Designing a minibinder against prefoldin subunit 2

The binder covers a surface of prefoldin subunit 2 from Saprolegniaceae where helices bearing acidic and nonpolar side chains lie beside a pair of strands. All structures and effects on binding described here are computed estimates, untested by experiment.

Target sequence: MAEAQLNEQQVIATYKGMRNEVRQLAEKHAELELELHEHQRVADTLKGYDGSRRAFRMVGGVLVERTVAEVLPAVASNAEGIQKLIVQVADLLKQKEAAANAWQAQYNIRSQ

Starting binder sequence: SSSSAKADVLELIRFFKSLAERRAKIPKNRKKYEAAREGFEKLEKALDGVDPDDEAAIEKIFKALEKVAPVFGDNVVVILDHDRQ

The two are predicted to dock like this:
Amino acid sequence: MAEAQLNEQQVIATYKGMRNEVRQLAEKHAELELELHEHQRVADTLKGYDGSRRAFRMVGGVLVERTVAEVLPAVASNAEGIQKLIVQVADLLKQKEAAANAWQAQYNIRSQ
Amino acid sequence: SSSSAKADVLELIRFFKSLAERRAKIPKNRKKYEAAREGFEKLEKALDGVDPDDEAAIEKIFKALEKVAPVFGDNVVVILDHDRQ
Repeated sequence: MAEAQLNEQQVIATYKGMRNEVRQLAEKHAELELELHEHQRVADTLKGYDGSRRAFRMVGGVLVERTVAEVLPAVASNAEGIQKLIVQVADLLKQKEAAANAWQAQYNIRSQ
Repeated sequence: SSSSAKADVLELIRFFKSLAERRAKIPKNRKKYEAAREGFEKLEKALDGVDPDDEAAIEKIFKALEKVAPVFGDNVVVILDHDRQ
């Protein structure tokens, strides 16, 4: 029985790489969820203001003056984009978790 | 009363300073947001001494504000007081 250090080390190193990728995707997913909630909170706040109310919005490193009526649709559109990205990252996270779990099971790797 | 541009810029600086203070409470990004807060504090102090009719000085401070504010990303919204009298 070769508990050959090379093969076992390579299997464990690959697993750690998979776990690191899963961790990074989970962090990205959590960041996107927070960003979505912030956009939703801003949109909810803007709904309480008259549409003619003056506002500044950061666009590409420039502060531009707008009205609430102009900003609200833009914030809502950005929130939709973030939601779509959350779905994509969540799907990828599931795929990478499944791949890591399959690798662990295939090589009988014990949890660290 | 004719100081709407200075008042707008002051309101923006105070909003961003407050935002940086709130985000600095989260340890992960504390250093970044503490540095931003200090930048906004300096701009607030610089604006305090500016004549409301000195459009060039106000614009210079506004441009400096734009250099610091990107730390918050592109989707920050600041709502101003409406209809100054």

In the 85-residue starting design, binder V76 and V78 pair backbone to backbone with target M58 and F56, while binder V77 and I79 reach the target's helices. The binder's own helices cover target F56 and L63. Each variant is made from and compared with the reference, the best design so far.

1. If V76->M + L80->A were made, would you expect a stronger or weaker binder? Neither; predicted binding is comparable to before. On the binder's strand, methionine trades the backbone pairing with target M58 for contact with target R57, V71, A74 and V75. In the following loop, alanine touches target Y49 but gives up leucine's hold on target R53, R54 and F56. Gains and losses may cancel, and neither mutation is kept.

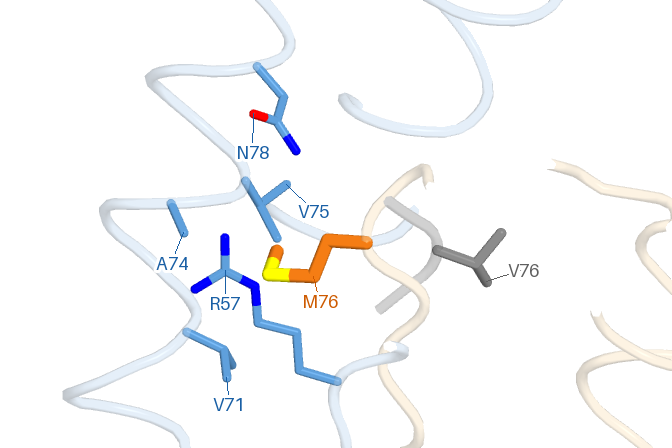
V76->M near target R57, V71, A74 and V75, with the old binder laid onto the new pose, the old side chain gray, the new one orange and target residues blue. Throughout, dashed lines are the polar contacts of just the one model drawn; a bond that most other predictions lack is treated as absent in the text.

2. Would ordering E66->Q + D83->P give me a better binder than I have now? No, an equivalent one is predicted. In the binder's third helix, glutamine loses contact with target V62 but still hydrogen-bonds to the backbone of target L63, which requires no charge. The loop proline only grazes target R54. The reference stands.

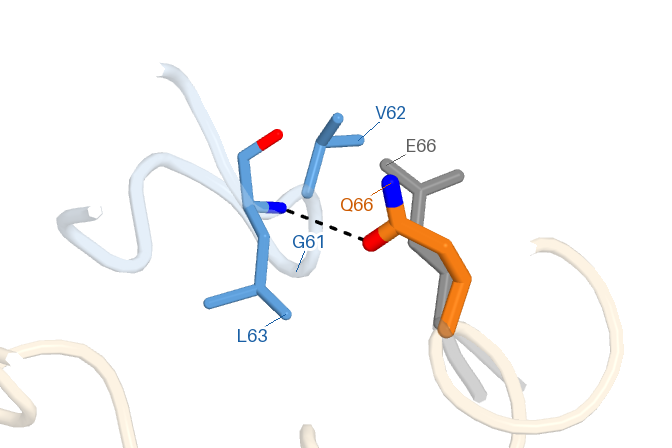
E66->Q beside target G61, V62 and L63.

3. How does the L65->Y variant bind the target compared with the reference? It is predicted to bind more weakly. Binder L65, in the third helix, rests against target L63. A larger, more polar ring may fit poorly there, but the variant cannot be placed reliably, so its contacts are unknown. Leucine stays.

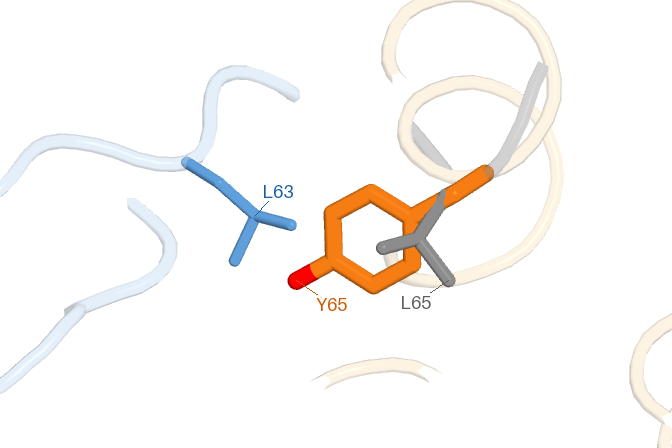
L65->Y near target L63, with the variant laid onto the earlier design's pose.

4. If I79->Y were made, would you expect stronger or weaker binding? Stronger, by prediction. On the binder's strand, isoleucine touches target L46, Y49 and R53; tyrosine covers target V42, T45, L46 and Y49. Its ring may help by shielding more of this largely nonpolar helical patch. Elsewhere, binder L19, R23 and I26 gain contacts along the same target helix, although binder L80 loses its backbone pairing with target R54. This variant becomes the reference.

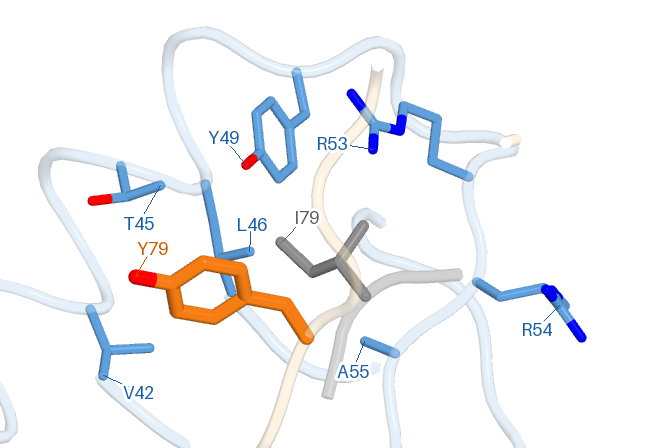
I79->Y among target V42, T45, L46, Y49 and R53.

5. Would ordering L19->H + E66->Y give me a better binder? No, a far worse one is predicted. Histidine in the first helix keeps leucine's contact with target E38 and adds a hydrogen bond. Tyrosine still lies against target V62 and L63 but loses the hydrogen bond to the latter's backbone, and binder F62 also leaves target L63. Disruption there may explain the drop, though neither mutation is tested alone. Both are discarded.

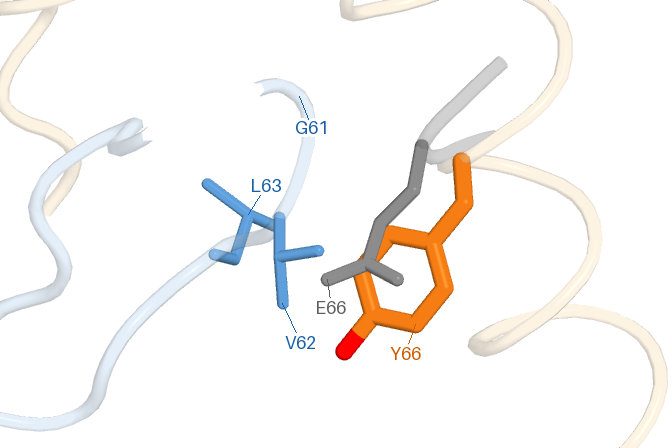
E66->Y beside target G61, V62 and L63.

6. How does the P70->S variant bind compared with the reference? It is modelled as binding more tightly. Proline in the binder's third helix touches target G61 in the reference, whereas serine merely brushes target M58. The contacts do not explain the gain; removing proline's backbone constraint might let the helix settle more comfortably. Serine is carried forward.

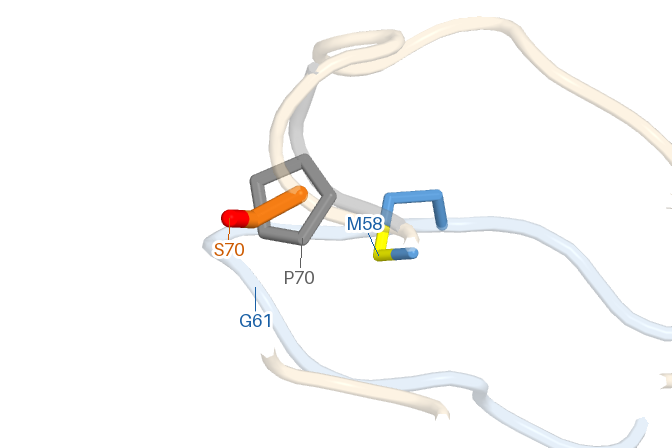
P70->S near target M58 and G61.

7. If V78->L + Y79->I were made, would you call the result stronger or weaker? Much weaker, by prediction. Leucine preserves the strand pairing with target F56 and adds packing against it. Isoleucine keeps touching target T45, L46 and Y49, but loses target V42 and the hydrogen bond that tyrosine now makes to target T45. That fits tyrosine's earlier advantage, although leucine may share the blame. The reference is unchanged.

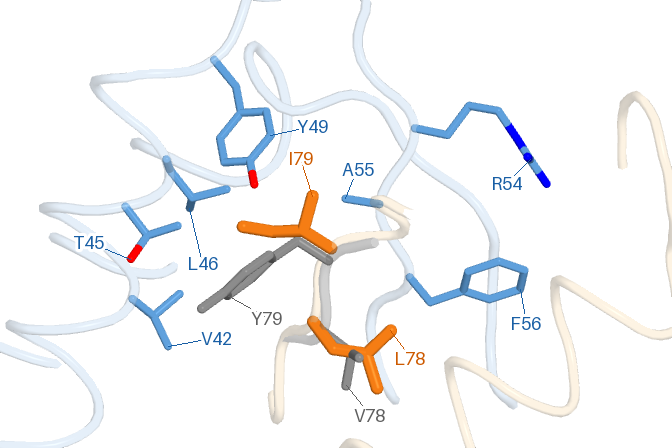
V78->L + Y79->I with target V42, T45, L46, Y49 and F56.

8. Would ordering V77->T + Y79->P improve on the binder I have now? Yes, a better binder is predicted. Threonine, shaped much like valine, retains the strand's contacts with target V42, V71 and V75 and adds a hydrogen bond to target R57. Proline gives up target Y49 and the hydrogen bond to target T45, yet its compact ring still sits against target V42, T45 and L46. Binder F15 also reaches target V42. The credit cannot be divided, and both mutations enter the reference.

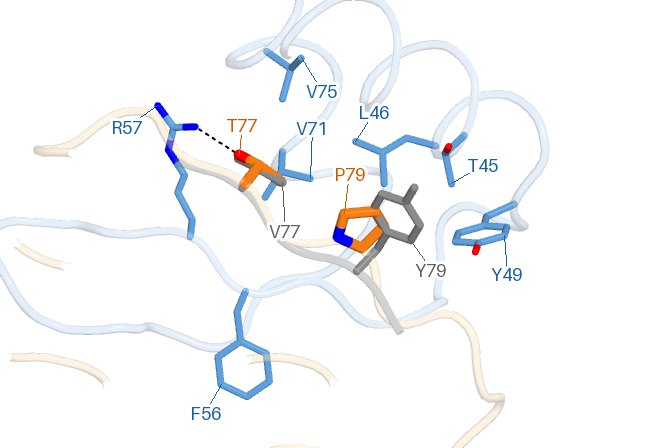
V77->T + Y79->P with target T45, L46, R57, V71 and V75.

9. How does the P79->L variant bind compared with the reference? Its predicted binding is far weaker. Leucine touches target L46 and Y49 but misses target V42 and T45, and binder F15 loses target V42 too. Tyrosine and proline both reach that valine while isoleucine and leucine do not, suggesting that placement matters more here than hydrophobicity alone. Proline remains.

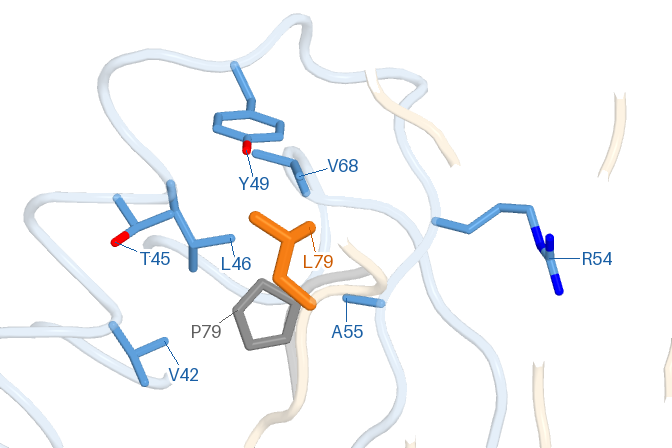
P79->L among target V42, T45, L46 and Y49.

10. If V76->I were made, would you expect a stronger or weaker binder? Neither; computed binding is comparable. Both residues pair with target M58 through the strand backbone, and both have branched shapes that suit strands, so the extra carbon apparently adds little. Valine is retained.

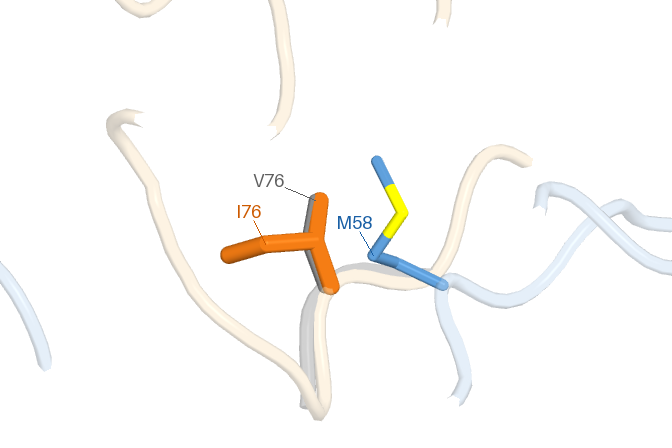
V76->I beside target M58.

11. Would ordering R23->H give me a better binder? No, an equivalent one is expected. Arginine in the first helix touches target L34 and forms a salt bridge with target E38. Histidine keeps the former contact and hydrogen-bonds to target E35, while binder R22 takes over the salt bridge, plausibly compensating. The reference keeps arginine.

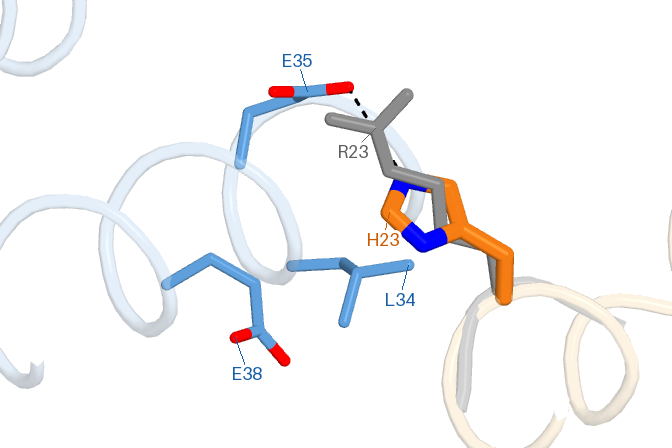
R23->H near target L34, E35 and E38.

12. How does the L12->I + N75->G variant bind compared with the reference? It is predicted to bind about as well. Isoleucine in the first helix covers target F56 as leucine does. On the strand, glycine replaces asparagine's contacts with target H39, R57 and N78 by backbone hydrogen bonds to target R57 and M58, which may offset the missing side chain. Neither mutation is adopted.

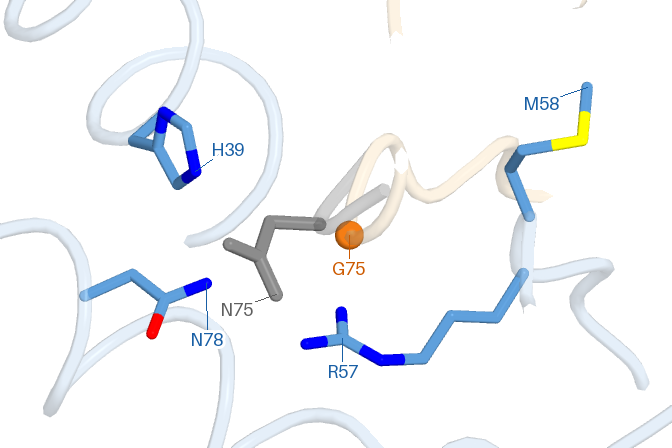
N75->G with target H39, R57, M58 and N78.

13. If F62->W were made, would binding be stronger or weaker? Neither; the prediction is much as before. Either aromatic side chain extends from the third helix onto target F56 and L63. The larger ring seems tolerated but finds no new partner, and binder N75 loses its contacts with target H39 and N78. Phenylalanine stays.

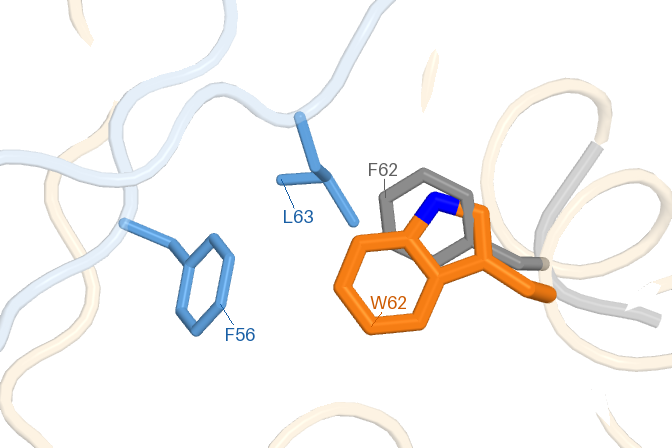
F62->W against target F56 and L63.

14. Would ordering D74->S give me a better binder? No, it is modelled as equivalent. In the loop before the binder's strand, serine loses aspartate's contact with target V59 but preserves the hydrogen bond to the backbone of target G60. A small polar residue appears sufficient, and the reference stands.

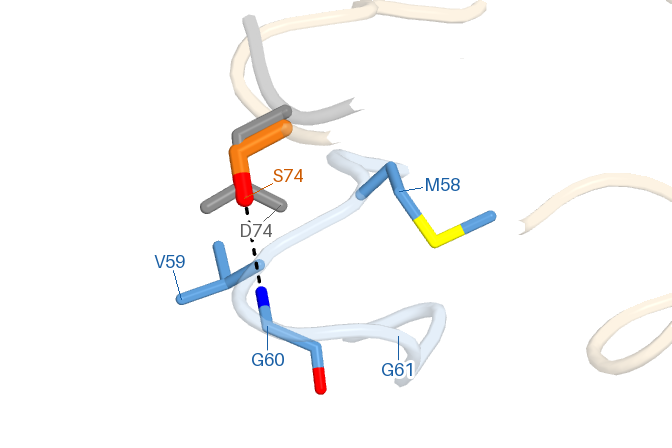
D74->S beside target M58, V59, G60 and G61.

15. How does the K28->R variant bind compared with the reference? Its expected binding is about the same. From the binder's second helix, either basic residue touches target E27 and forms a salt bridge with target E31. Arginine also approaches the target's own K28, whose positive charge might cancel any benefit. The binder keeps lysine.

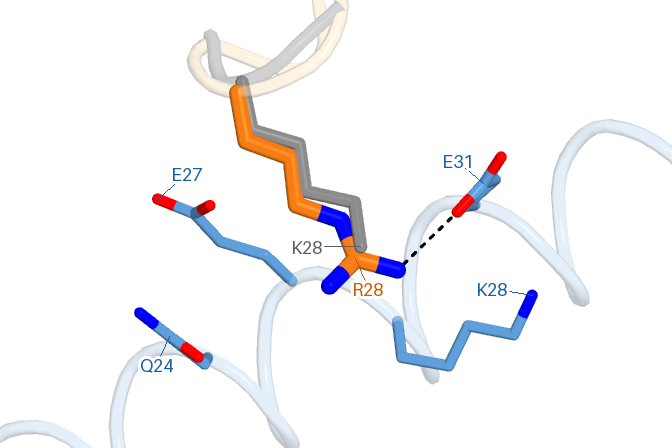
Binder K28->R near target Q24, E27, K28 and E31.

16. If E66->S were made, would you expect a stronger or weaker binder? Neither; predicted binding is comparable. The short serine touches target L63 but loses the hydrogen bond to its backbone and the contact with target V62. Binder D74 gains a hydrogen bond to the backbone of target G61. Glutamate stays, but its hydrogen bond looks dispensable, so that loss alone probably does not explain variant 5.

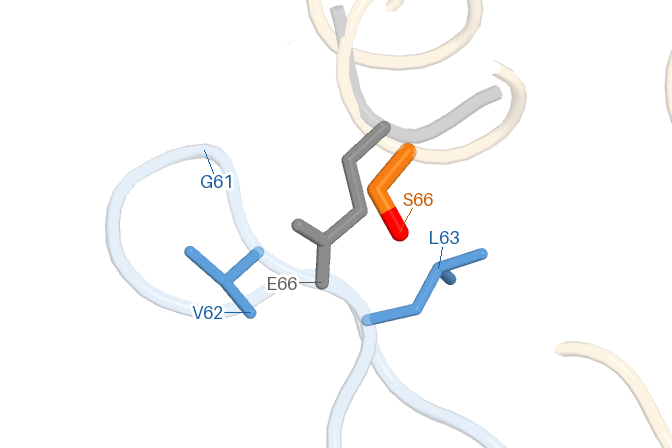
E66->S beside target G61, V62 and L63.

17. Would ordering L80->H give me a better binder? No, a worse one is predicted. Histidine still touches target R54 and F56 and hydrogen-bonds to the arginine, but the binder loop's backbone bonds to target R53 and R54 disappear. Binder F62 also loses target F56. A polar ring may seat the end of the strand less well than leucine, which is retained.

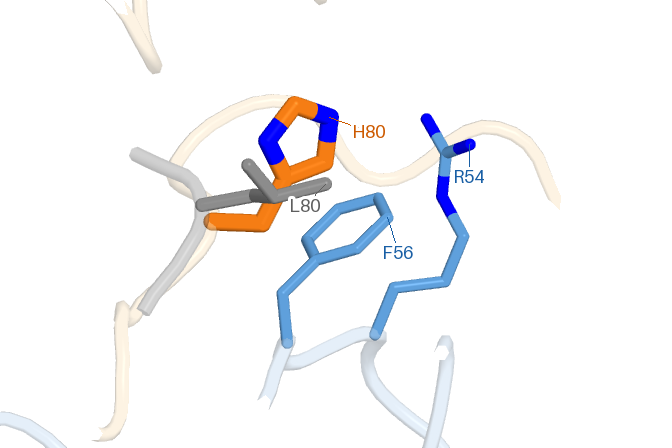
L80->H against target R54 and F56.

18. How does the R23->H + H82->E variant bind compared with the reference? It is predicted to bind much as the reference does. Binder H23 keeps contact with target L34, and binder R22 again takes over the salt bridge to target E38. In the binder's tail, glutamate replaces a glancing contact with a salt bridge to target R54 and a hydrogen bond to its backbone. Exposure to water may limit their value, and binder N75 loses contacts. Neither mutation is kept.

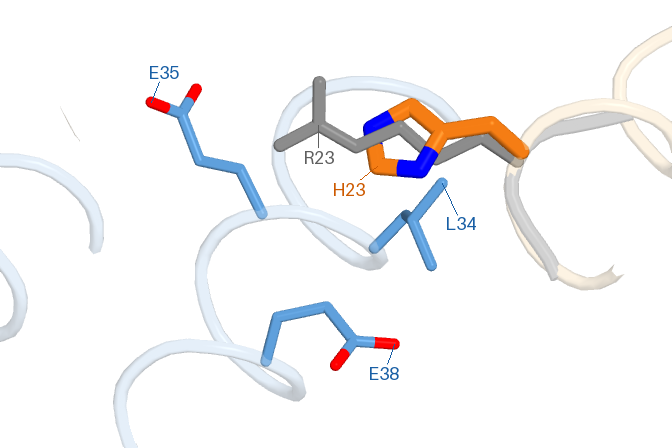
R23->H with target L34, E35 and E38.

The best design is variant 8, which differs from the start by P70->S + V77->T + I79->P and is predicted to bind far better than the starting binder.

Final binder sequence: SSSSAKADVLELIRFFKSLAERRAKIPKNRKKYEAAREGFEKLEKALDGVDPDDEAAIEKIFKALEKVASVFGDNVTVPLDHDRQ

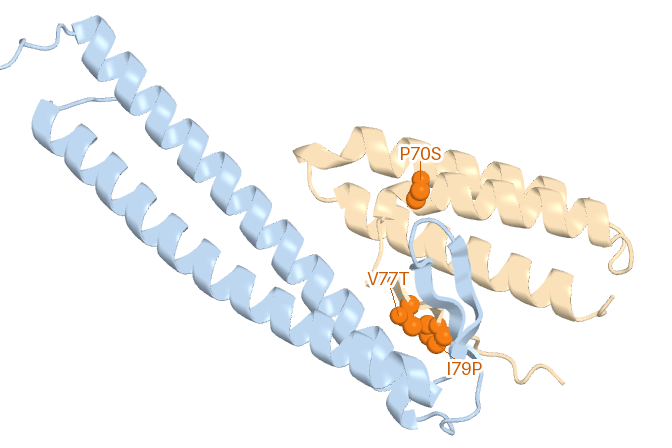
The whole final complex, with the target pale blue, the binder pale orange and side chains that differ from the start as orange spheres.

For this target, the predictions favor a binder strand whose positions 76 and 78 pair with the backbone of target M58 and F56, with valine serving at both. Binder position 79 does best when it reaches target V42 as well as T45 and L46, either as tyrosine or, better, as proline together with threonine at 77. Serine is preferred to proline at 70. Nonpolar binder residues at 12, 16, 62, 65 and 80 cover target F56 and L63, while binder D8, R23 and K28 meet opposite charges on target R54, E38 and E31.

The predictions disfavor leucine or isoleucine at binder position 79, tyrosine at 65, histidine at 80, and the combination L19->H + E66->Y. The substitutions tried at binder positions 23, 28, 74 and 82 bring no predicted gain, even when they add a polar contact.